Side-chain swaps in an antibody Fv directed at an addiction module antidote protein

The target is the addiction module antidote protein of Candidatus Erwinia dacicola.

Target sequence: MTNKFNNQQEIVEYLNLQAESGYHRVLIAAIRTVVRDKGVDPVAREACMTIDEVGSTLSGKTEPSFSAILKITKALRLKLHFTIA

Starting Fv, numbered sequentially along each chain: VH: QVQLVQSGAEVKKPGSSVKVSCKASGGSFSNLAISWVRQAPGQGLEWMGWILAKYRKTNYAQKFQGRVIITADESSNTAYMELNSLKSEDTAVYYCAKLFFYQYEGSPEITFGALYIWGQGTMVTVSS VL: DIVLTQTPLSLPVSLGDQASISCRSSQSLVDSNGSNYLHWYLQKPGQSPKLLIYKASLQYSGVPDRFSGSGSGTDFTLKISRVEAEDLGVYFCSQTFQKGTITFGAGTKLELK

Co-folded model of the target and the binder:
């Protein structure tokens, strides 16, 4: 209940805030939170992944493939963008 | 492990100035955006101002306008806060904190979020 | 210009109690997209403040699930479902709605009875 997103802008800001730590596990946990808010089933379907594949990718138990992360972020209607540090 | 490390404690006389440094280290930074907040002994938090180094933009709380100068050196990932014309009531712990901000593509508007990483604090004591 | 009023200023509790802290803003902090620019911090004794809750309800990294934020517009609440010793300290609300200006509430001291 503590992580309800009111709009897509809030999702973008939340993910970027969590990514500021530089720890990939923090960002993976943040993506998992967004996926749970959107529903794992529709996200998995849009990503062309099984529910188990999405869960495993975002579990924090293994190092996820970059390809899997990109599929999930695309399913969340997010675009990866780099800026100069 | 992103962290902000501040310069050491200072003892100053009334009428003098102090300059506190705040170095960001231990991680990947996209933008150097630092806010300064002070806390007098036993008191609450008081915002002083911030700098967005990428845009060379500052904003100061009205109370400190004209006495505070906040600067940044992007090459060293260090921000500075200089407070002039010190008085005894300026005795406080001075914190730097990383300010989250965001500007959407194609928009002139910058949104400001929270102070999400804080330095350890710098005690500045002003006494005769 | 925006004033944040926290209540209570002191909140005595026993370990295991539920705690609730209020922050009221003199002006609305919600934008046209429904986002609330109200944040919560905890300052434990002898430590720097730490971010707990971002934009009224979003937990920052590493914050225990027992902390939750709610509210919109002018009235906001921080709840602790079961107080632990490590939760003791001063809680501050803060706003970033007024373009580039940051203000803090006066703080709520959570302390043992």
């Amino acid at each position: 209940m503590t992580n309800k997103f009111n709009n897509q802008q809030e999702i973008v800001e939340y993910l970027n805030l969590q990514a500021e730590s530089g720890y990939h596990r923090v960002l993976i946990a943040a993506i998992r939170t967004v996926v749970r808010d959107k529903g794992v089933d529709p996200v998995a379907r849009e990503a062309c992944m099984t529910i188990d594949e999405v869960g495993s990718t975002l579990s924090g138990k293994t190092e996820p493939s970059f390809s899997a992360i990109l599929k999930i972020t695309k399913a969340l209607r997010l675009k990866l963008h780099f800026t100069i540090a | 492990q992103v962290q902000l490390v501040q310069s050491g404690a200072e003892v100053k006389k009334p009428g003098s100035s102090v300059k506190v440094s705040c170095k960001a280290s231990g991680g990947s930074f996209s933008n150097l955006a630092i806010s300064w907040v002070r806390q007098a002994p036993g008191q609450g938090l008081e915002w002083m101002g911030w700098i967005l180094a990428k845009y060379r933009k500052t904003n100061y709380a009205q109370k400190f306008q004209g006495r505070v100068i906040i600067t940044a050196d992007e090459s060293s990932n260090t921000a500075y806060m200089e407070l002039n014309s010190l008085k005894s009531e300026d005795t406080a712990v001075y914190y730097c904190a990383k300010l989250f901000f965001y500007q959407y593509e194609g928009s002139p508007e910058i949104t400001f979020g929270a102070l999400y990483i804080w330095g350890q604090g710098t005690m500045v004591t002003v006494s005769s | 210009d925006i004033v944040l009023t926290q209540t209570p200023l002191s909140l005595p509790v026993s370990l295991g109690d539920q705690a609730s802290i209020s922050c009221r803003s003199s002006q609305s902090l919600v934008d046209s997209n429904g986002s609330n620019y109200l944040h919560w911090y905890l300052q434990k004794p002898g430590q720097s403040p730490k971010l707990l809750i971002y934009k009224a309800s979003l937990q920052y990294s590493g914050v225990p699930d027992r902390f939750s934020g709610s509210g919109s517009g002018t009235d906001f609440t921080l709840k602790i479902s079961r107080v632990e010793a490590e939760d003791l300290g001063v809680y501050f609300c803060s706003q970033t709605f007024q373009k580039g200006t940051i203000t803090f509430g006066a703080g709520t001291k959570l302390e043992l009875k």

All structures and outcomes here are computed predictions, not measurements.

Round 1. The swaps are heavy-chain Tyr116Thr / light-chain Tyr60Leu. Both tyrosines rest against target Leu17, and Tyr116 also packs and hydrogen-bonds with target Glu20. The pair comes out ahead in the prediction and becomes the baseline. Both replacements still meet Leu17, and the threonine keeps a hydrogen bond to Glu20. Smaller side chains may fit this helix face more easily, though neither swap can be credited alone.

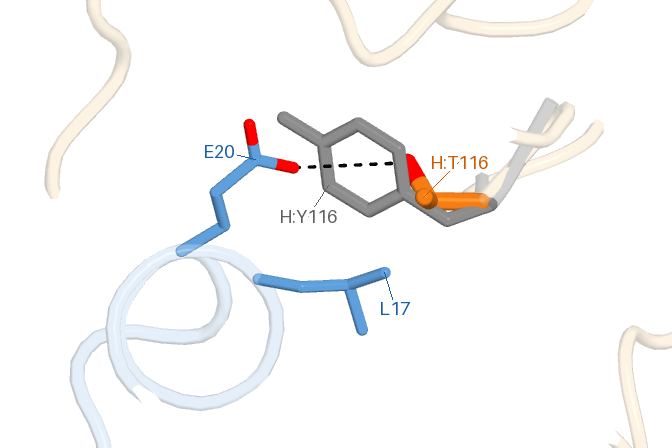
Heavy-chain Tyr116Thr beside target Leu17 and Glu20, with the old side chain gray, the new one orange and target residues blue. Here and below, any dashes link polar atoms that lie close in one sampled model; the discussion ignores those that don't recur across predictions.

Round 2. In light-chain Ser35Thr / Leu58Asn, the serine hydrogen-bonds to target Asn7 and Glu10, while the leucine lies against target Asn3, Phe5, Glu10 and Tyr14. Predicted binding is much weaker, and no reliable complex emerges. A polar amide is plausibly a poor substitute for leucine beside two aromatic rings, although the threonine may contribute.

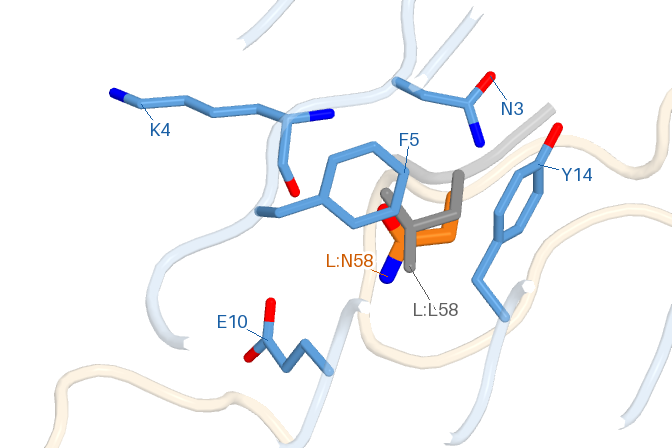
Light-chain Leu58Asn with target Asn3, Phe5, Glu10 and Tyr14.

Round 3. Heavy-chain Gly27Gln / Phe100Tyr changes a glycine with no stable target contact and a CDR-H3 ring that covers target Glu13, Asn16, Leu17 and Glu20. The prediction is essentially unchanged, so the baseline stays. Gln27 reaches target Ala85 and nearby residues gain hydrogen bonds to the target's C-terminal backbone, but Tyr100 covers only Glu13 and Leu17. The gains and losses may cancel.

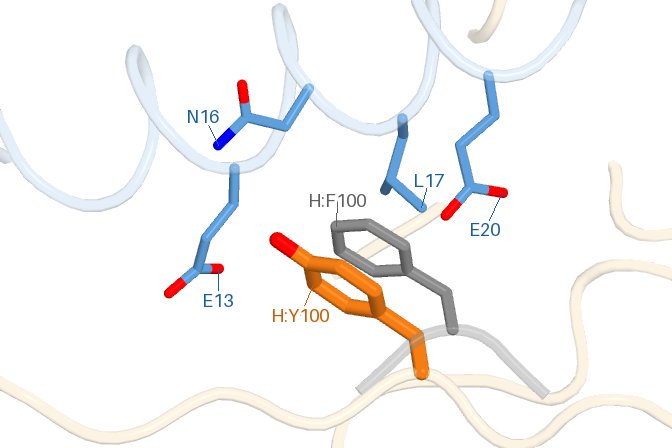
Heavy-chain Phe100Tyr with target Glu13, Asn16, Leu17 and Glu20.

Round 4. Heavy-chain Phe29Met / light-chain Ser35Thr alters a phenylalanine that grazes target Ala85 and the serine bonded to target Asn7 and Glu10. This design scores below the baseline. Thr35 preserves the serine's contacts, while Met29 has no lasting contact. Elsewhere, heavy-chain Thr116 loses its bond to target Glu20, and light-chain Leu58 leaves target Glu10. A subtle shift in the pose could be responsible, from either swap.

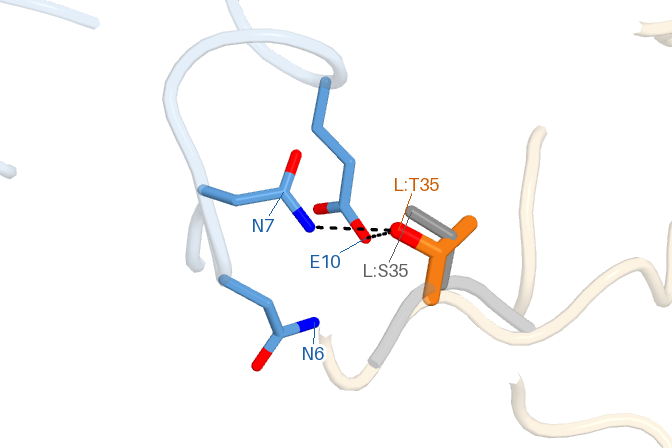
Light-chain Ser35Thr with target Asn6, Asn7 and Glu10.

Round 5. Light-chain Gln59Arg replaces a CDR-L2 residue that hydrogen-bonds through its backbone to target Asn3 and Tyr14. Predicted binding stays level, and the swap is not kept. Both bonds survive, as expected for backbone contacts, and the arginine adds one to the backbone of target Met1. A bond to a potentially mobile chain end may be worth little.

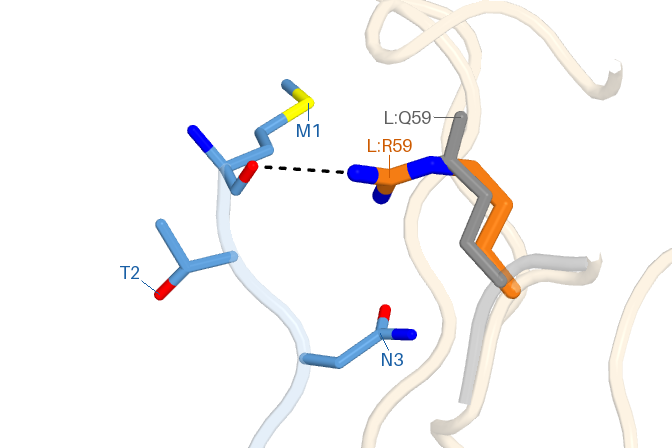
Light-chain Gln59Arg with target Met1, Thr2 and Asn3.

Round 6. Light-chain Ser35Phe / Leu58Tyr puts rings in place of the serine at target Asn7 and Glu10 and the leucine beside target Phe5 and Tyr14. The predicted effect is strongly negative, leaving no dependable pose. Phenylalanine cannot make the serine's side-chain hydrogen bonds, and either ring could crowd the start of the target helix.

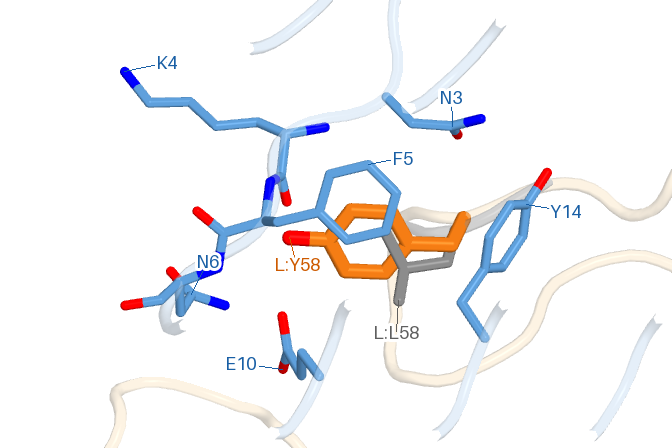
Light-chain Leu58Tyr overlaid on the earlier design's pose, with target Asn3, Phe5, Glu10 and Tyr14.

Round 7. The swaps are light-chain Ser35Tyr / Ser57Asp. Ser35 bonds to target Asn7 and Glu10, and Ser57 only brushes target Asn3 and Lys4. The variant falls far behind in the prediction, with its placement uncertain. Tyrosine retains a hydroxyl but holds it much farther out, so size is a likely problem. The aspartate's added charge may also matter.

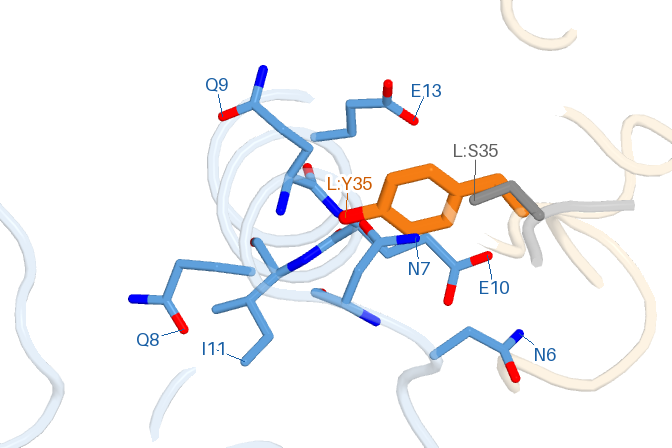
Light-chain Ser35Tyr overlaid on the earlier design's pose, with target Asn7, Gln9, Glu10 and Glu13.

Round 8. Light-chain Ser57Thr adds a methyl group to the serine lying loosely against target Asn3 and Lys4. It scores about the same as the baseline and is set aside. Thr57 hydrogen-bonds to the Lys4 backbone, so the position appears to have room for it, but this peripheral bond brings no evident benefit.

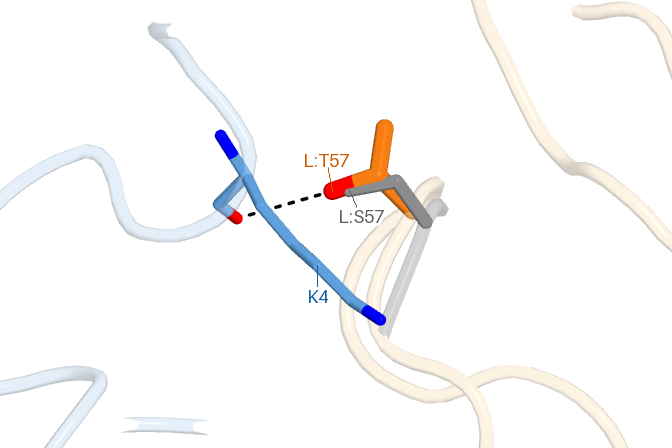
Light-chain Ser57Thr with target Lys4.

Round 9. Light-chain Leu58Asn / Ser61Arg changes the leucine against target Asn3, Phe5, Glu10 and Tyr14, and a serine that hydrogen-bonds to target Gln18 and the Val26 backbone. The design is predicted to bind far worse and yields no trustworthy pose. Asn58 is shared with round 2, which strengthens the suspicion that this site needs a nonpolar side chain, although the swap is not isolated.

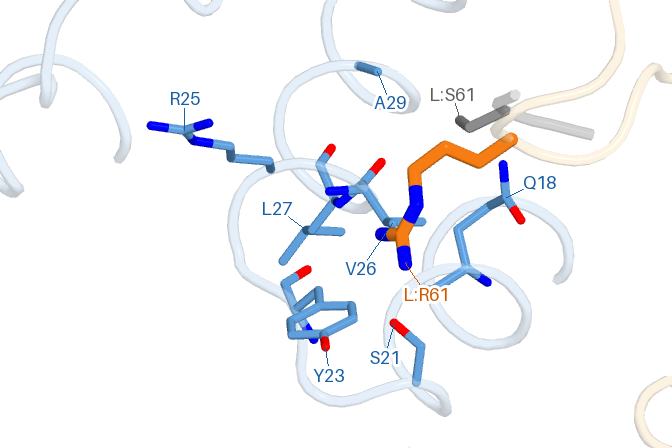
Light-chain Ser61Arg overlaid on the earlier design's pose, with target Gln18, Ser21, Tyr23 and Val26.

Round 10. In light-chain Tyr54Arg / Ser61Ile, the framework tyrosine hydrogen-bonds to target Glu13 and packs against it and Leu17, while the serine bonds to target Gln18 and Val26. The pair scores far below the baseline. Arg54 forms a salt bridge with Glu13 and meets target Tyr14 and Leu17; Ile61 lies against target Gln18, Val26, Ala29 and Ala30. However, heavy-chain Phe100 and Thr116 and light-chain Leu58 each lose a contact, suggesting that the local gains disturb the wider fit.

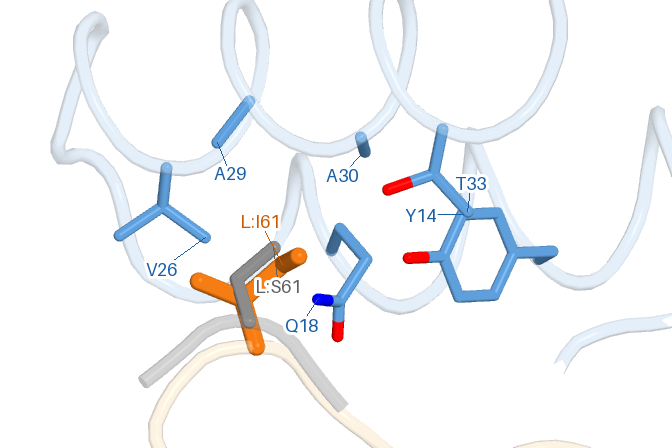
Light-chain Ser61Ile with target Gln18, Val26, Ala29 and Ala30.

Round 11. Heavy-chain Ser28Ala / Tyr104Glu replaces a serine with no consistent target contact and a tyrosine that packs on target Gln9 and Glu13, hydrogen-bonding to the latter. The predicted effect is neutral, and neither swap is retained. Ala28 skims target Ala85, and Glu104 keeps only the Gln9 contact. The tyrosine's bond to Glu13 therefore seems dispensable, perhaps because the light chain also engages that carboxylate.

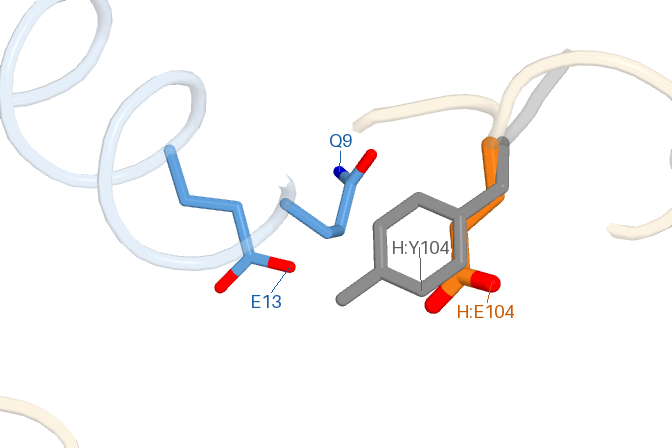
Heavy-chain Tyr104Glu with target Gln9 and Glu13.

Round 12. Heavy-chain Glu105His / light-chain Lys55His changes a glutamate with no regular target contact and the lysine that forms a salt bridge with target Glu13. Predicted binding weakens sharply, and the complex is no longer modelled with confidence. Histidine is shorter than lysine and mostly uncharged at neutral pH, so loss of the salt bridge is the likelier cause.

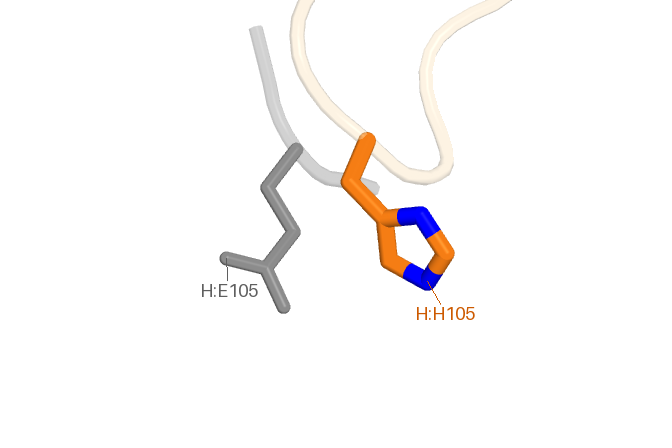
Heavy-chain Glu105His overlaid on the earlier design's pose, with no target residue close enough to draw.

Round 13. Light-chain Tyr54Arg alone replaces the ring that spans target Glu13 and Leu17 and hydrogen-bonds to Glu13. It comes out far behind in the prediction, without a settled pose. This swap could thus account for round 10 by itself. A flexible, charged side chain probably cannot replace the ring's packing, especially with light-chain Lys55 already supplying positive charge next door.

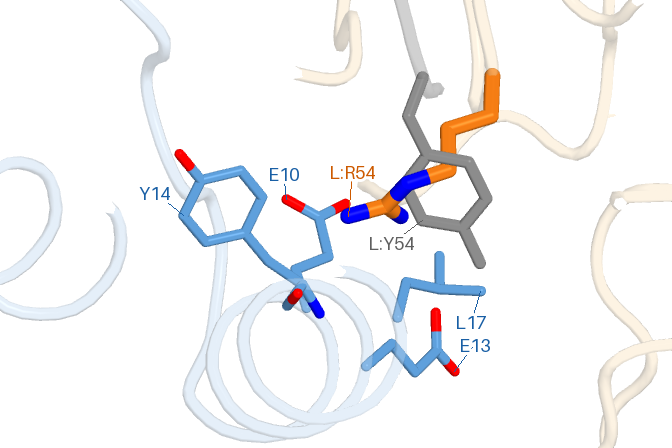
Light-chain Tyr54Arg with target Glu10, Glu13, Tyr14 and Leu17.

Round 14. Light-chain Ser61His replaces the serine bonded to target Gln18 and the Val26 backbone. The variant is predicted to bind better and becomes the baseline. His61 gives up both hydrogen bonds and rests against Val26, while heavy-chain Ser28 gains contact with target Ala85. Covering the valine with a compact ring may be worth more than the serine's bonds. The larger residues in rounds 9 and 10 came with suspect partner swaps, so they do not contradict this.

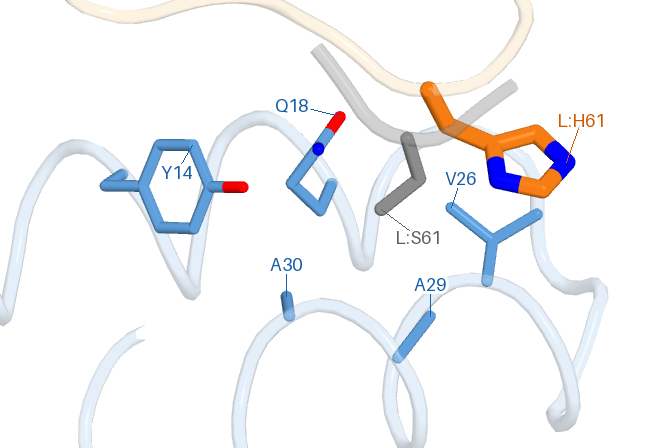
Light-chain Ser61His with target Gln18, Val26, Ala29 and Ala30.

Round 15. Heavy-chain Thr116Asp / light-chain Ser35Tyr alters the threonine that meets target Leu17 and bonds to Glu20, along with the serine bonded to target Asn7 and Glu10. The predicted effect is heavily negative, and no clear binding arrangement remains. Aspartate would be expected to repel Glu20, and a ring at position 35 again accompanies a large drop. Either could suffice.

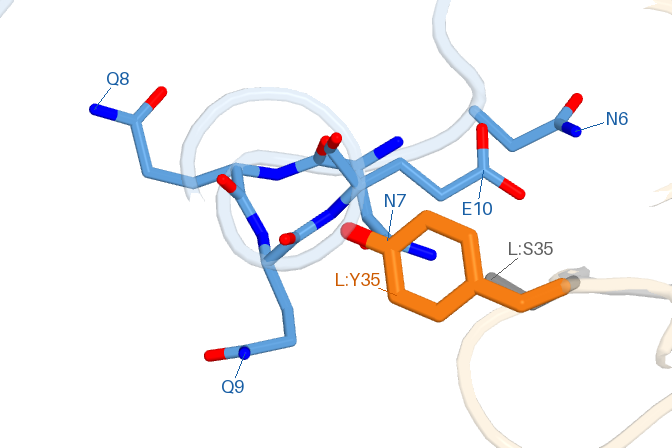
Light-chain Ser35Tyr overlaid on the earlier design's pose, with target Asn6, Asn7, Gln9 and Glu10.

Round 16. Heavy-chain Glu105Pro changes a CDR-H3 residue that has no persistent contact with the target. The prediction hardly moves, and the baseline stands. Pro105 comes only into glancing contact with target His81. The glutamate appears unnecessary, which fits the reading that light-chain Lys55His drives the loss in round 12.

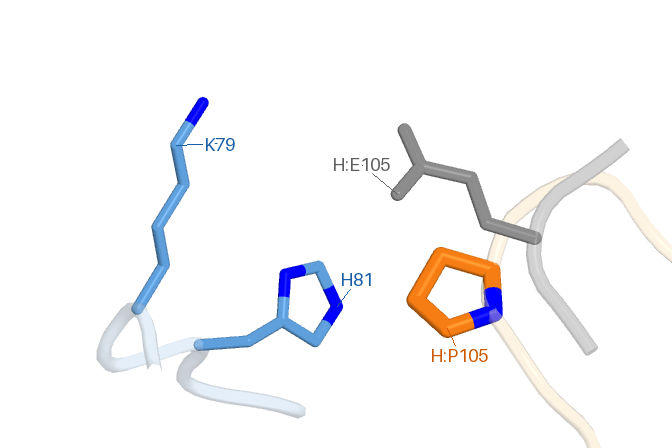
Heavy-chain Glu105Pro with target Lys79 and His81.

Round 17. In heavy-chain Tyr102Met / light-chain Gln59Arg, the tyrosine rests on target Gln9, while the glutamine touches target Met1 and bonds through its backbone to target Asn3. The pair scores above the baseline and replaces it. Met102 lies against target Val12 and Glu13, and Arg59 adds a hydrogen bond to the Met1 backbone. Since Gln59Arg is neutral in round 5, the flexible, nonpolar methionine settling onto Val12 is the likelier source of the gain, although the baseline has changed since then.

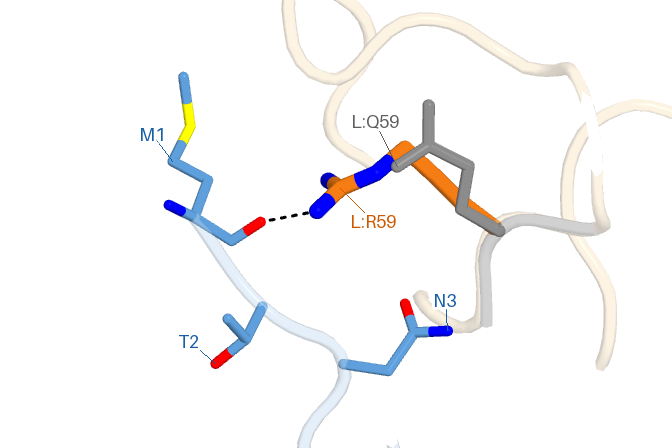
Light-chain Gln59Arg with target Met1, Thr2 and Asn3.

Round 18. Light-chain Ser57Thr / Leu60Thr changes two residues with only faint contacts, the serine to target Asn3 and Lys4 and the leucine to target Leu17 and Gln18. Predicted binding is far weaker, with no credible pose, and the swaps are dropped. The contacts do not explain so large a loss. Thr57 is tolerated in round 8, which points tentatively to Thr60, perhaps through a change in the shape of CDR-L2.

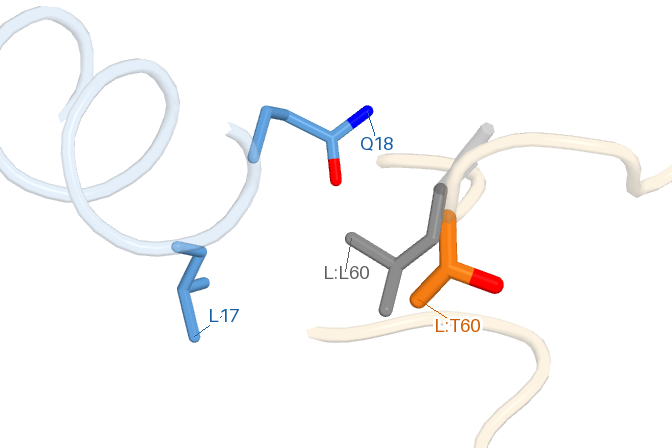
Light-chain Leu60Thr overlaid on the earlier design's pose, with target Leu17 and Gln18.

The best design is that of round 17, carrying heavy-chain Tyr102Met / Tyr116Thr and light-chain Gln59Arg / Tyr60Leu / Ser61His. It is predicted to bind far better than the starting Fv, and its interface is modelled with moderate confidence.

Final sequence: VH: QVQLVQSGAEVKKPGSSVKVSCKASGGSFSNLAISWVRQAPGQGLEWMGWILAKYRKTNYAQKFQGRVIITADESSNTAYMELNSLKSEDTAVYYCAKLFFMQYEGSPEITFGALTIWGQGTMVTVSS VL: DIVLTQTPLSLPVSLGDQASISCRSSQSLVDSNGSNYLHWYLQKPGQSPKLLIYKASLRLHGVPDRFSGSGSGTDFTLKISRVEAEDLGVYFCSQTFQKGTITFGAGTKLELK

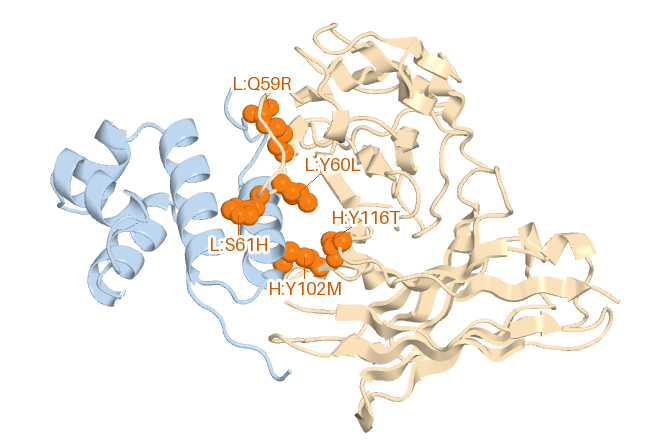
The whole final complex, with the target pale blue, the binder pale orange and the side chains that differ from the start as orange spheres.

The predictions favor a binder that follows the target helix from Gln9 to Glu20 and also holds the N-terminal loop before it. The helix's acidic residues take positive or hydrogen-bonding partners: light-chain Ser35 for Glu10, light-chain Tyr54 and Lys55 for Glu13, and heavy-chain Lys98 and Thr116 for Glu20. Its nonpolar side chains are covered by heavy-chain Met102 at Val12 and by heavy-chain Phe100 and light-chain Tyr54 at Leu17. On either side, light-chain Leu58 packs against target Phe5, and light-chain His61 against target Val26.

In the light chain, the predictions argue most directly against arginine at position 54. Paired swaps also caution against rings at 35, histidine at 55, asparagine or tyrosine at 58 and threonine at 60, as well as aspartate at heavy-chain 116. Extra hydrogen bonds to the target's chain ends bring little predicted benefit; the favored designs keep the central charge pairs and fit the packing around them.